# Reshaping a nanobody against a pentapeptide repeat protein

The target, a pentapeptide repeat-containing protein from Gammaproteobacteria, or possibly one domain of it: SDLAGGDFRGLDLRLLDAARVDFSDAYFRGADLRGVDLREARLEGASLAHAQISGTYFPLRLAPDEIRMSVNFGTRLRYLPEP

The starting nanobody: QVQLVESGGGLVQAGGSLRLSCAASGRPISNLDIGWFRQAPGKEREIVGAIDGLTGKAYYADSVRGRVTISRDYAQNTVYLQMNSLKPEDTAVYYCAAQEASSFNYYSGPNEIEYWGQGTQVTVSS

This is the structural model for those sequences.
């Protein structure tokens, strides 16, 4: 699915099937993503401000510091360069 | 306890520049992730930019990209927001905020920013 730029702020997304969904530039402020598998989703440019991410699986190209800064400050996620 | 004090705000003409300061006490700024936020009247508070305390990697909002720079002065334990090419839409109260870099936990509930400054007003006249 193509949900780029989408507004998911405050939503309960725990039942989300995120396989191959494009969330580029999406807003997840305050969203509940606990346990969601995002490894096959696209998240470049998305913002995670105050999202609940306990048990959430993130794509390997997102470094932990990118996730931390986005959850704490709402910065946009930036992927590591492809090999 | 971390205390944050902003300064450097004021009235400036469009096209001008300002440097905001965020003086921290209680912890070295090398241990703090620090962000700059702004809030215009009637609007939600928004991120302007942030700096990762451990790596020094900086992040900037799209609305200000290319016009702002975050820098640090370790001797004064102060983080700066240099703003250039100011526009009337940059008018807002600017806040610095800090989170101890070591306090982030994937398994806790929502992470809230721990420390906030009082804010400094920036007004850009047309």

The site centres on the target's helical stretch from Pro64 to Phe73, with loop residues such as Ile53, Thr75, Arg76 and Arg78 nearby. It offers both charged and hydrophobic side chains. Residues are numbered sequentially along each chain, without an antibody numbering scheme.

Every structure and binding outcome here is computed, and none is measured. Each trial makes swaps in the parent, the best design up to that point.

## Trial 1: asparagine in place of Ser108

I need a binder at least as good as the parent. Does asparagine in place of Ser108 clear that bar?

Prediction: Yes, it roughly matches it. The serine, in CDR3, has no lasting contact, and asparagine only grazes target Ser54. Exchanging polar residues at the fringe seems to matter little, and the parent stays.

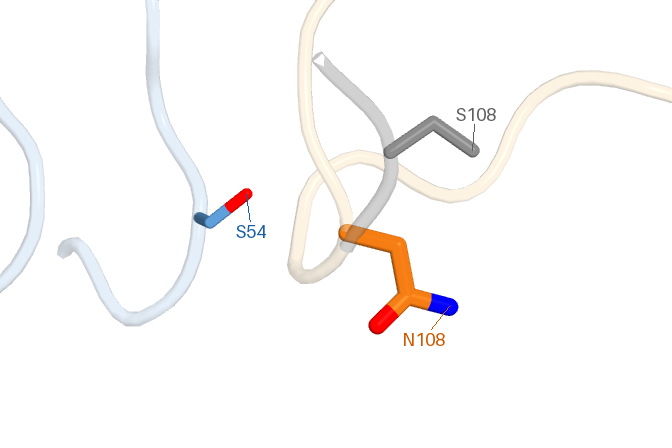
Asparagine in place of Ser108 near target Ser54, with the old side chain gray, the new one orange and target residues blue. These views use one predicted model apiece and draw its polar contacts as dashes; only those that persist from model to model count as bonds in the text.

## Trial 2: leucine in place of Phe104

Does leucine in place of Phe104 do anything to binding at all?

Prediction: Yes, it strengthens it. This CDR3 phenylalanine lies against target Arg68 and Val71, whereas leucine makes no persistent contact. The contacts do not explain the gain, though the loop may settle more easily without the ring. This variant becomes the parent.

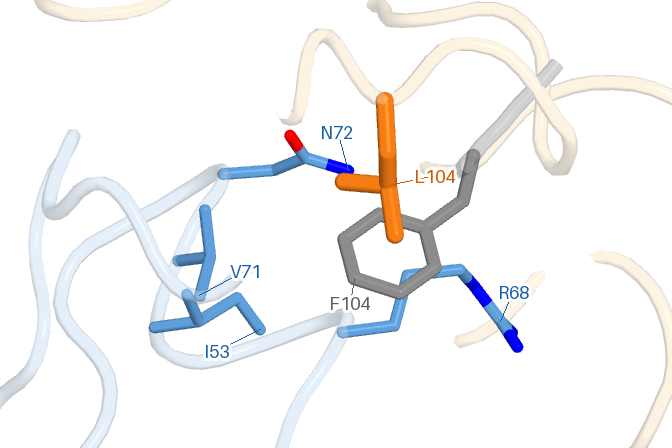
Leucine in place of Phe104, with target Ile53, Arg68, Val71 and Asn72.

## Trial 3: swaps at Asp33, Ala97, Ala101 and Asn111

Statement: valine in place of Asp33, tyrosine in place of Ala97, tryptophan in place of Ala101 and phenylalanine in place of Asn111 would together impair recognition. True?

Prediction: True, and severely. In the parent, Asp33 of CDR1 forms a salt bridge with target Arg68 and touches Met69 and Phe73. In CDR3, Ala97 brushes target Phe73, while Ala101 and Asn111 make backbone hydrogen bonds to target Arg68 and His50, respectively. The variant has no reliable placement. Lost charge and added bulk are both plausible causes, but no swap can be singled out.

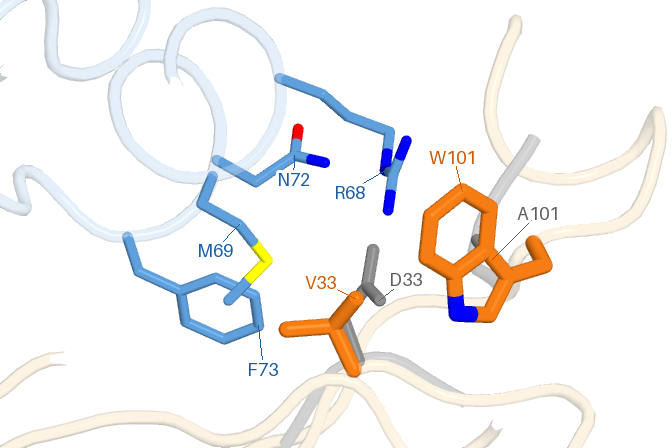
Valine in place of Asp33 and tryptophan in place of Ala101, overlaid on the parent's pose with target Arg68, Met69, Asn72 and Phe73.

## Trial 4: swaps at Asp33, Lys57, Ala58 and Gly109

Do tryptophan in place of both Asp33 and Lys57, glutamine in place of Ala58 and serine in place of Gly109 weaken or strengthen binding?

Prediction: They weaken it greatly. No dependable pose emerges. The swaps remove the charges that pair Asp33 with target Arg68 and CDR2's Lys57 with target Asp65 and Glu66, a likely cost. They also alter Ala58, backbone-bonded to target Arg78, and Gly109, which skims target Gln52, so the blame cannot be divided.

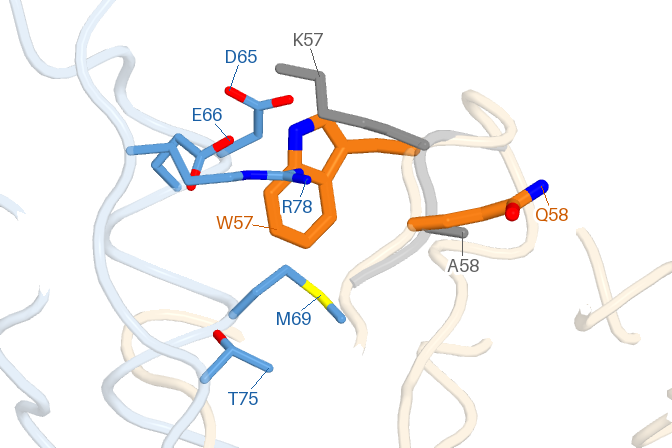
Tryptophan in place of Lys57 and glutamine in place of Ala58, overlaid on the parent's pose with target Asp65, Glu66, Met69, Thr75 and Arg78.

## Trial 5: tyrosine in place of Asp33

Can you tell me how binding shifts, if at all, with tyrosine in place of Asp33?

Prediction: It shifts sharply downward. This swap alone leaves the nanobody without a convincing pose. Valine, tryptophan and tyrosine all lack aspartate's charge and take more room, which suggests that the spot beside target Arg68, Met69 and Phe73 suits a small acidic residue.

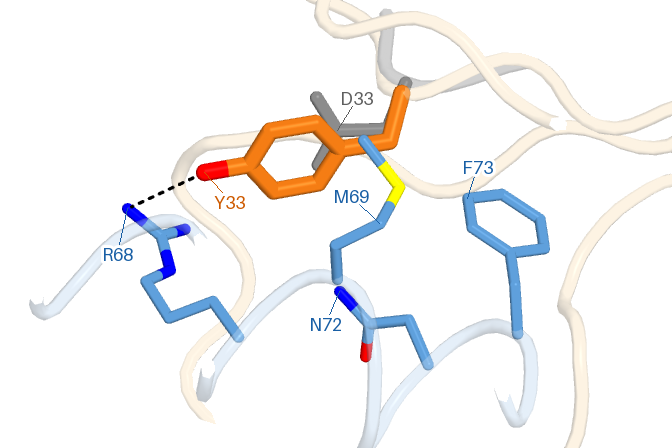
Tyrosine in place of Asp33, with target Arg68, Met69, Asn72 and Phe73.

## Trial 6: threonine in place of Ala58

Rate threonine in place of Ala58: helps, hurts, or neutral?

Prediction: Helps. Both residues make the same backbone hydrogen bond to target Arg78, so no new contact accounts for the gain. Threonine favors extended strands and may steady this part of CDR2. It is carried forward.

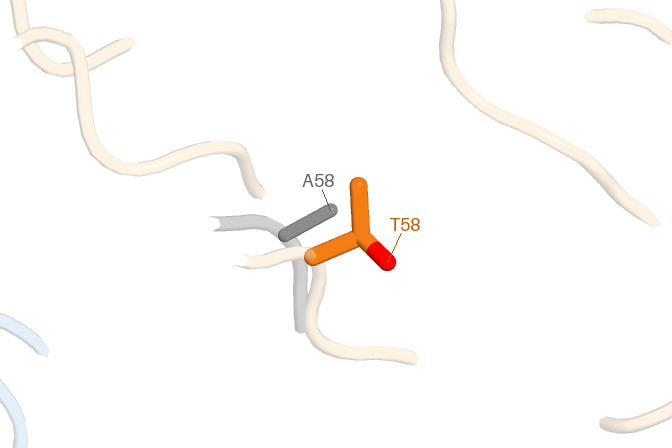
Threonine in place of Ala58, with no target residue close enough to be drawn.

## Trial 7: phenylalanine in place of Tyr106

Is a variant with phenylalanine in place of Tyr106 at least as good as the parent?

Prediction: No, it falls far short. The CDR3 tyrosine rests against target Ile53, Arg68 and Val71, and without its hydroxyl the complex cannot be placed with confidence. That packing does not explain why the hydroxyl matters; it may help hold the loop's shape.

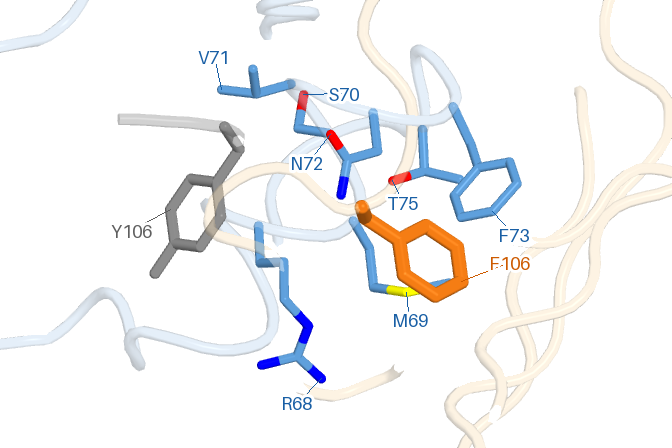
Phenylalanine in place of Tyr106, overlaid on the parent's pose with target Arg68 through Phe73 and Thr75.

## Trial 8: swaps at Asp52, Gln99, Ser103 and Ser108

Do methionine in place of Asp52, histidine in place of Gln99, glutamine in place of Ser103 and asparagine in place of Ser108 do anything to binding?

Prediction: Yes, they strengthen it. Asp52, in CDR2, pairs with target Arg68 but sits close to the like-charged Asp65. Methionine gives up the salt bridge and the repulsion alike, packing against target Arg68 and Met69. In CDR3, His99 reaches target Asn72 as well as the Phe73 that glutamine touches. Gln103 loses serine's faint touch on target Arg68, and Asn108 makes no regular contact.

Elsewhere, binder Thr55 gains a hydrogen bond to target Asp65, Ile47 meets target Thr75, and Ala50 meets target Met69. Binder Asp33 leaves target Met69, and Tyr59 leaves target Glu66. This trial cannot apportion the credit, and all four swaps enter the parent.

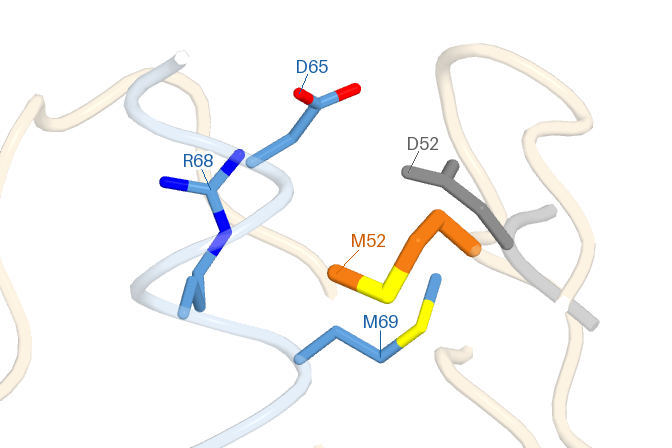
Methionine in place of Asp52, with target Asp65, Arg68 and Met69.

## Trial 9: threonine in place of Tyr107

Statement: threonine in place of Tyr107 would impair recognition. True?

Prediction: Not true; recognition stays about steady. The CDR3 ring leans on target Val71, and threonine drops that contact, so it appears dispensable. Binder Lys57 also comes near the like-charged target Arg78, with no evident net penalty. The parent keeps tyrosine.

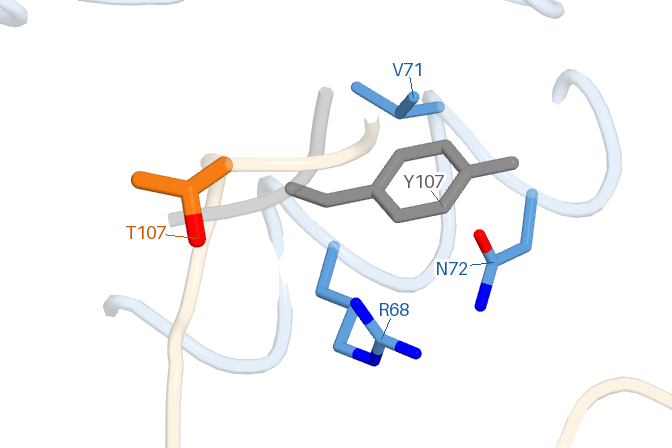
Threonine in place of Tyr107, with target Arg68, Val71 and Asn72.

## Trial 10: leucine in place of Gly35

Does leucine in place of Gly35 weaken or strengthen binding?

Prediction: It weakens it greatly. This CDR1 glycine only just reaches target Phe73, and with leucine no trustworthy pose is found. The absence of a side chain probably leaves room for the target's ring.

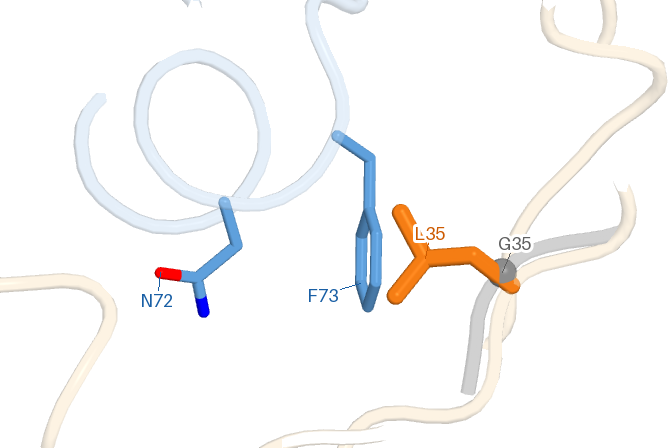
Leucine in place of Gly35, overlaid on the parent's pose with target Asn72 and Phe73.

## Trial 11: aspartate in place of Met52

How does binding shift, if at all, with aspartate in place of Met52?

Prediction: It shifts far downward. The salt bridge to target Arg68 returns, but so does the like charge beside target Asp65. Binder Thr55 loses its hydrogen bond to that aspartate, and Ala50 and Lys57 come off target Met69, although Asp33 regains it. This reversal isolates methionine's value in the parent: a salt bridge seems a poor bargain when it brings two acids together.

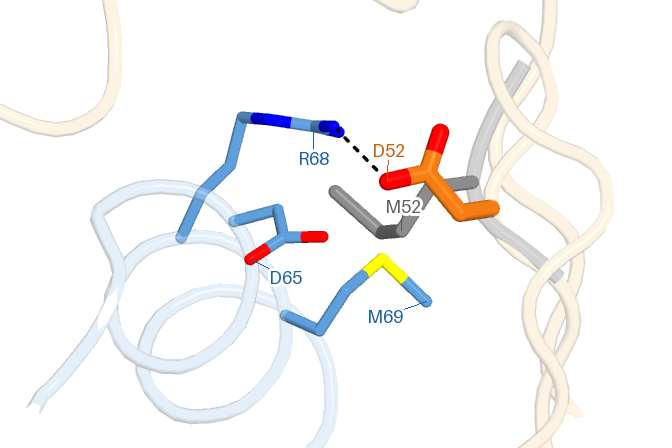
Aspartate in place of Met52, with target Asp65, Arg68 and Met69.

## Trial 12: valine in place of Tyr59

Rate valine in place of Tyr59: helps, hurts, or neutral?

Prediction: Hurts, badly. The CDR2 tyrosine spreads across target Met69, Thr75, Arg76 and Arg78, and hydrogen-bonds to the backbone of Arg76. Valine loses Arg76 entirely, while binder Lys57 loses its salt bridge to target Asp65 and its contact with Met69. Tyrosine's reach and polar tip probably anchor this edge.

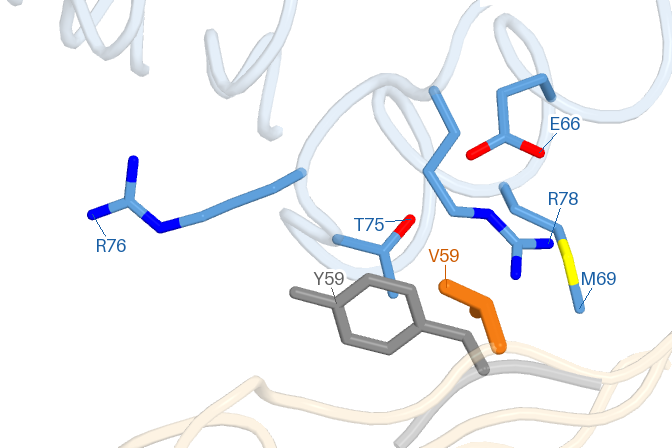
Valine in place of Tyr59, with target Glu66, Met69, Thr75, Arg76 and Arg78.

## Trial 13: swaps at Gly35, Lys57, Asn105 and Tyr107

The bar is the parent. Do leucine in place of Gly35, arginine in place of Lys57, serine in place of Asn105 and alanine in place of Tyr107 clear it?

Prediction: No, they fall well below it. The pose moves, with Leu35 pressing on target Phe73 and binder Asp33 losing that ring. Arg57 keeps the salt bridge to target Glu66, loses the one to Asp65 and approaches the positive Arg78. Ser105 gives up light contact with target Pro64 and Arg68, and Ala107 trades target Val71 for a glancing touch on Asn72. Leucine is a suspect, given trial 10, but the others may contribute.

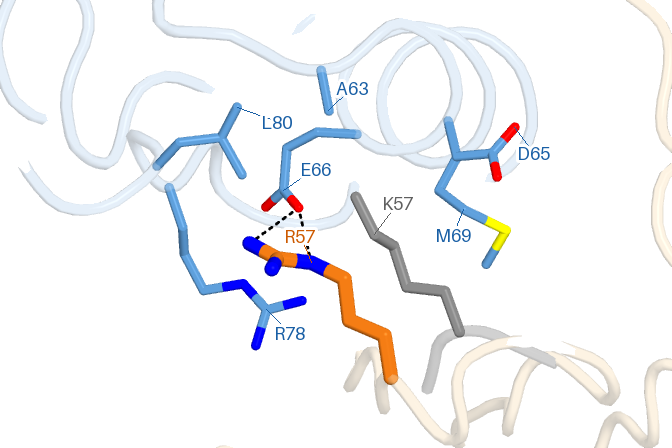
Arginine in place of Lys57, with target Ala63, Asp65, Glu66, Met69, Arg78 and Leu80.

## Trial 14: glycine in place of Glu114

Does glycine in place of Glu114 affect binding at all?

Prediction: Yes, it weakens it. The glutamate only skims target His50 and Asn72, and glycine holds on to neither. Such light contacts explain little; glycine's flexibility may loosen the base of CDR3.

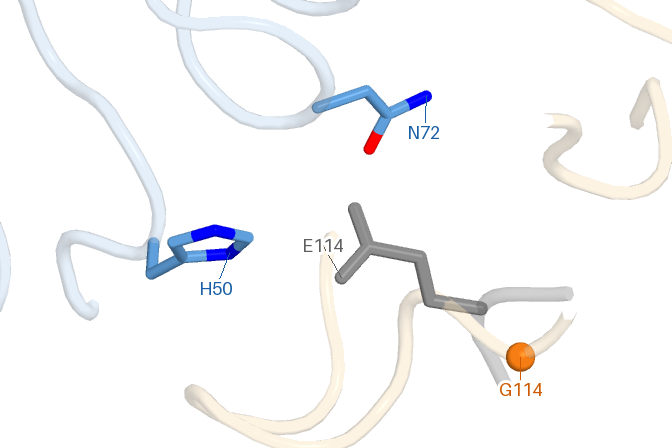
Glycine in place of Glu114, with target His50 and Asn72.

## Trial 15: phenylalanine in place of Gly35

Statement: phenylalanine in place of Gly35 would impair recognition. True?

Prediction: True, recognition would suffer heavily. The new ring reaches target Met69 and Phe73, but the pose shifts. Binder Asp33 loses target Phe73, Ile47 moves from target Thr75 to Phe73, and Ala50 loses target Met69. As with leucine, the bulk seems to displace a better arrangement.

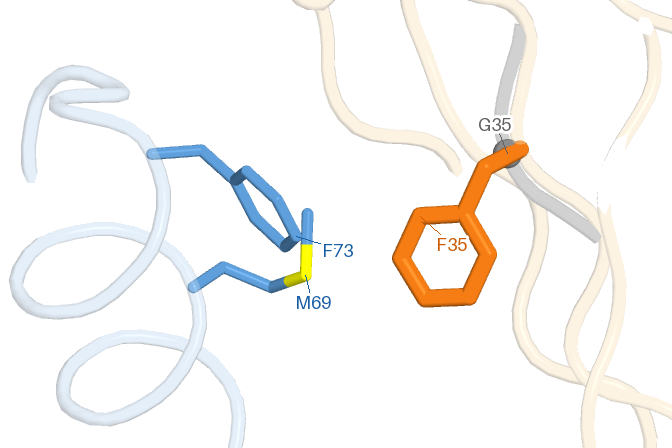
Phenylalanine in place of Gly35, with the parent overlaid on the variant's pose beside target Met69 and Phe73.

## Trial 16: swaps at Met52, Lys57, Tyr107 and Glu112

Do aspartate in place of both Met52 and Glu112, isoleucine in place of Lys57 and phenylalanine in place of Tyr107 weaken or strengthen binding?

Prediction: They weaken it drastically. The pose shifts, and Asp52 again pairs with target Arg68 while facing Asp65. Ile57 cannot form lysine's salt bridges and merely grazes target Arg78. Phe107 leaves target Val71 to brush Ser54, and Asp112 loses a faint contact with target Asn72. Asp52 is costly alone, so the others' share is unclear.

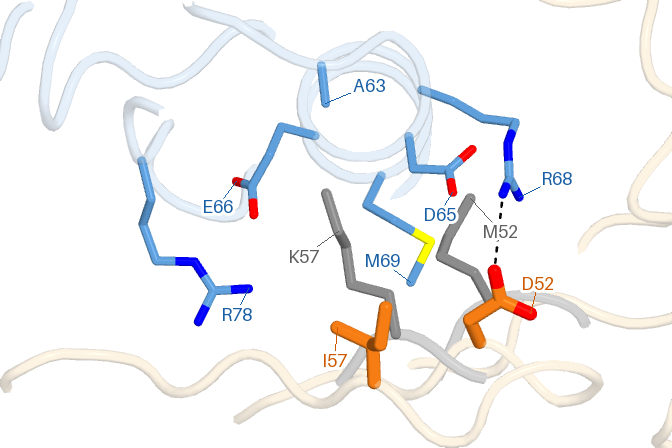
Aspartate in place of Met52 and isoleucine in place of Lys57, with target Ala63, Asp65, Glu66, Arg68, Met69 and Arg78.

## Trial 17: asparagine in place of Ala50

Which way does binding move, if at all, with asparagine in place of Ala50?

Prediction: It drops steeply. Both residues sit in CDR2 against target Met69 and Phe73, but asparagine brings a larger, polar group to this greasy patch, where it probably lacks hydrogen-bond partners. Binder Ile47 also loses target Thr75, and Lys57 its salt bridge to target Asp65.

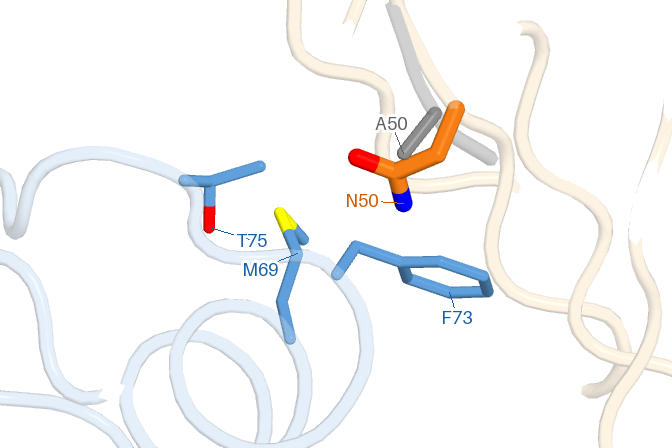
Asparagine in place of Ala50, with target Met69, Phe73 and Thr75.

## Trial 18: leucine in place of Met52

Rate leucine in place of Met52: helps, hurts, or neutral?

Prediction: Hurts. Leucine keeps target Met69 but lies against Asp65 instead of Arg68, and binder Ile47 loses target Thr75. The cost is smaller than with aspartate, suggesting that being uncharged helps and that methionine's long, flexible chain adds a better fit.

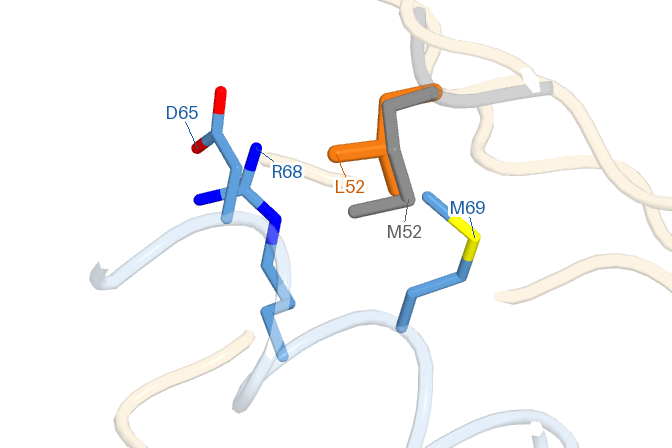
Leucine in place of Met52, with target Asp65, Arg68 and Met69.

## Trial 19: leucine in place of His99

Does leucine in place of His99 at least equal the parent?

Prediction: No, it falls short. Both residues contact target Asn72 and Phe73, so the contacts leave the loss unexplained. A flat, polar ring may suit the neighboring amide and aromatic ring better than a branched hydrocarbon does.

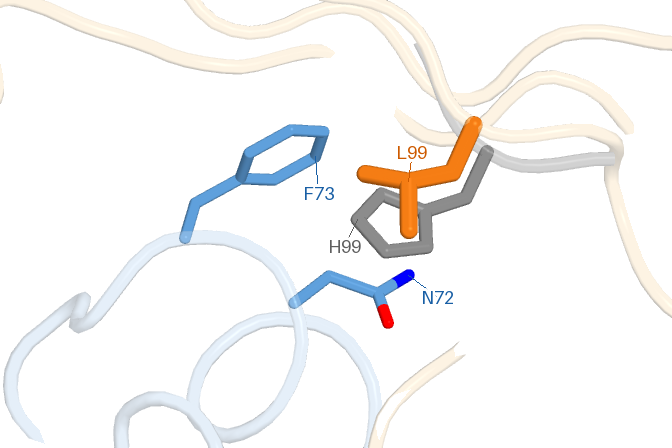
Leucine in place of His99, with target Asn72 and Phe73.

## What this target wants

The best design comes from trial 8 and carries Met52, Thr58, His99, Gln103, Leu104 and Asn108. It is predicted to bind far better than the starting nanobody, with a confidently modelled interface.

Its sequence: QVQLVESGGGLVQAGGSLRLSCAASGRPISNLDIGWFRQAPGKEREIVGAIMGLTGKTYYADSVRGRVTISRDYAQNTVYLQMNSLKPEDTAVYYCAAHEASQLNYYNGPNEIEYWGQGTQVTVSS

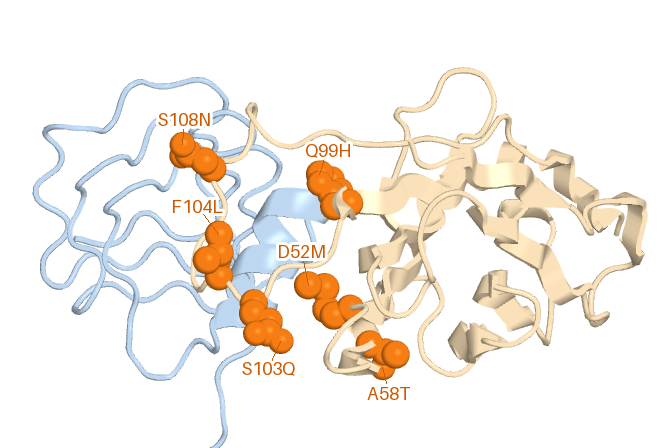
The final complex, with the target pale blue, the binder pale orange and side chains that differ from the start as orange spheres.

The predictions favor a close fit around target Met69 and Phe73. On the binder, that means glycine at 35, a small nonpolar alanine at 50, aspartate at 33 and histidine over leucine at 99, with framework Phe37 and Ile47 covering target Phe73 and Thr75.

Along the charged side, they favor methionine at binder position 52, packed against target Arg68 and Met69. Binder Thr55 hydrogen-bonds to target Asp65, and Lys57 pairs with Asp65 and Glu66, though lysine is never swapped alone. Threonine at 58 and tyrosine at 59 suit the target's loop from Thr75 to Arg78. In CDR3, the predictions prefer Leu104, Tyr106 and Glu114 for reasons the contacts leave open, while positions 107 and 108 each tolerate a swap.

The models argue against bulk at binder positions 33 and 35, a polar amide at 50, an acid at 52, and trimming Tyr59 or Tyr106.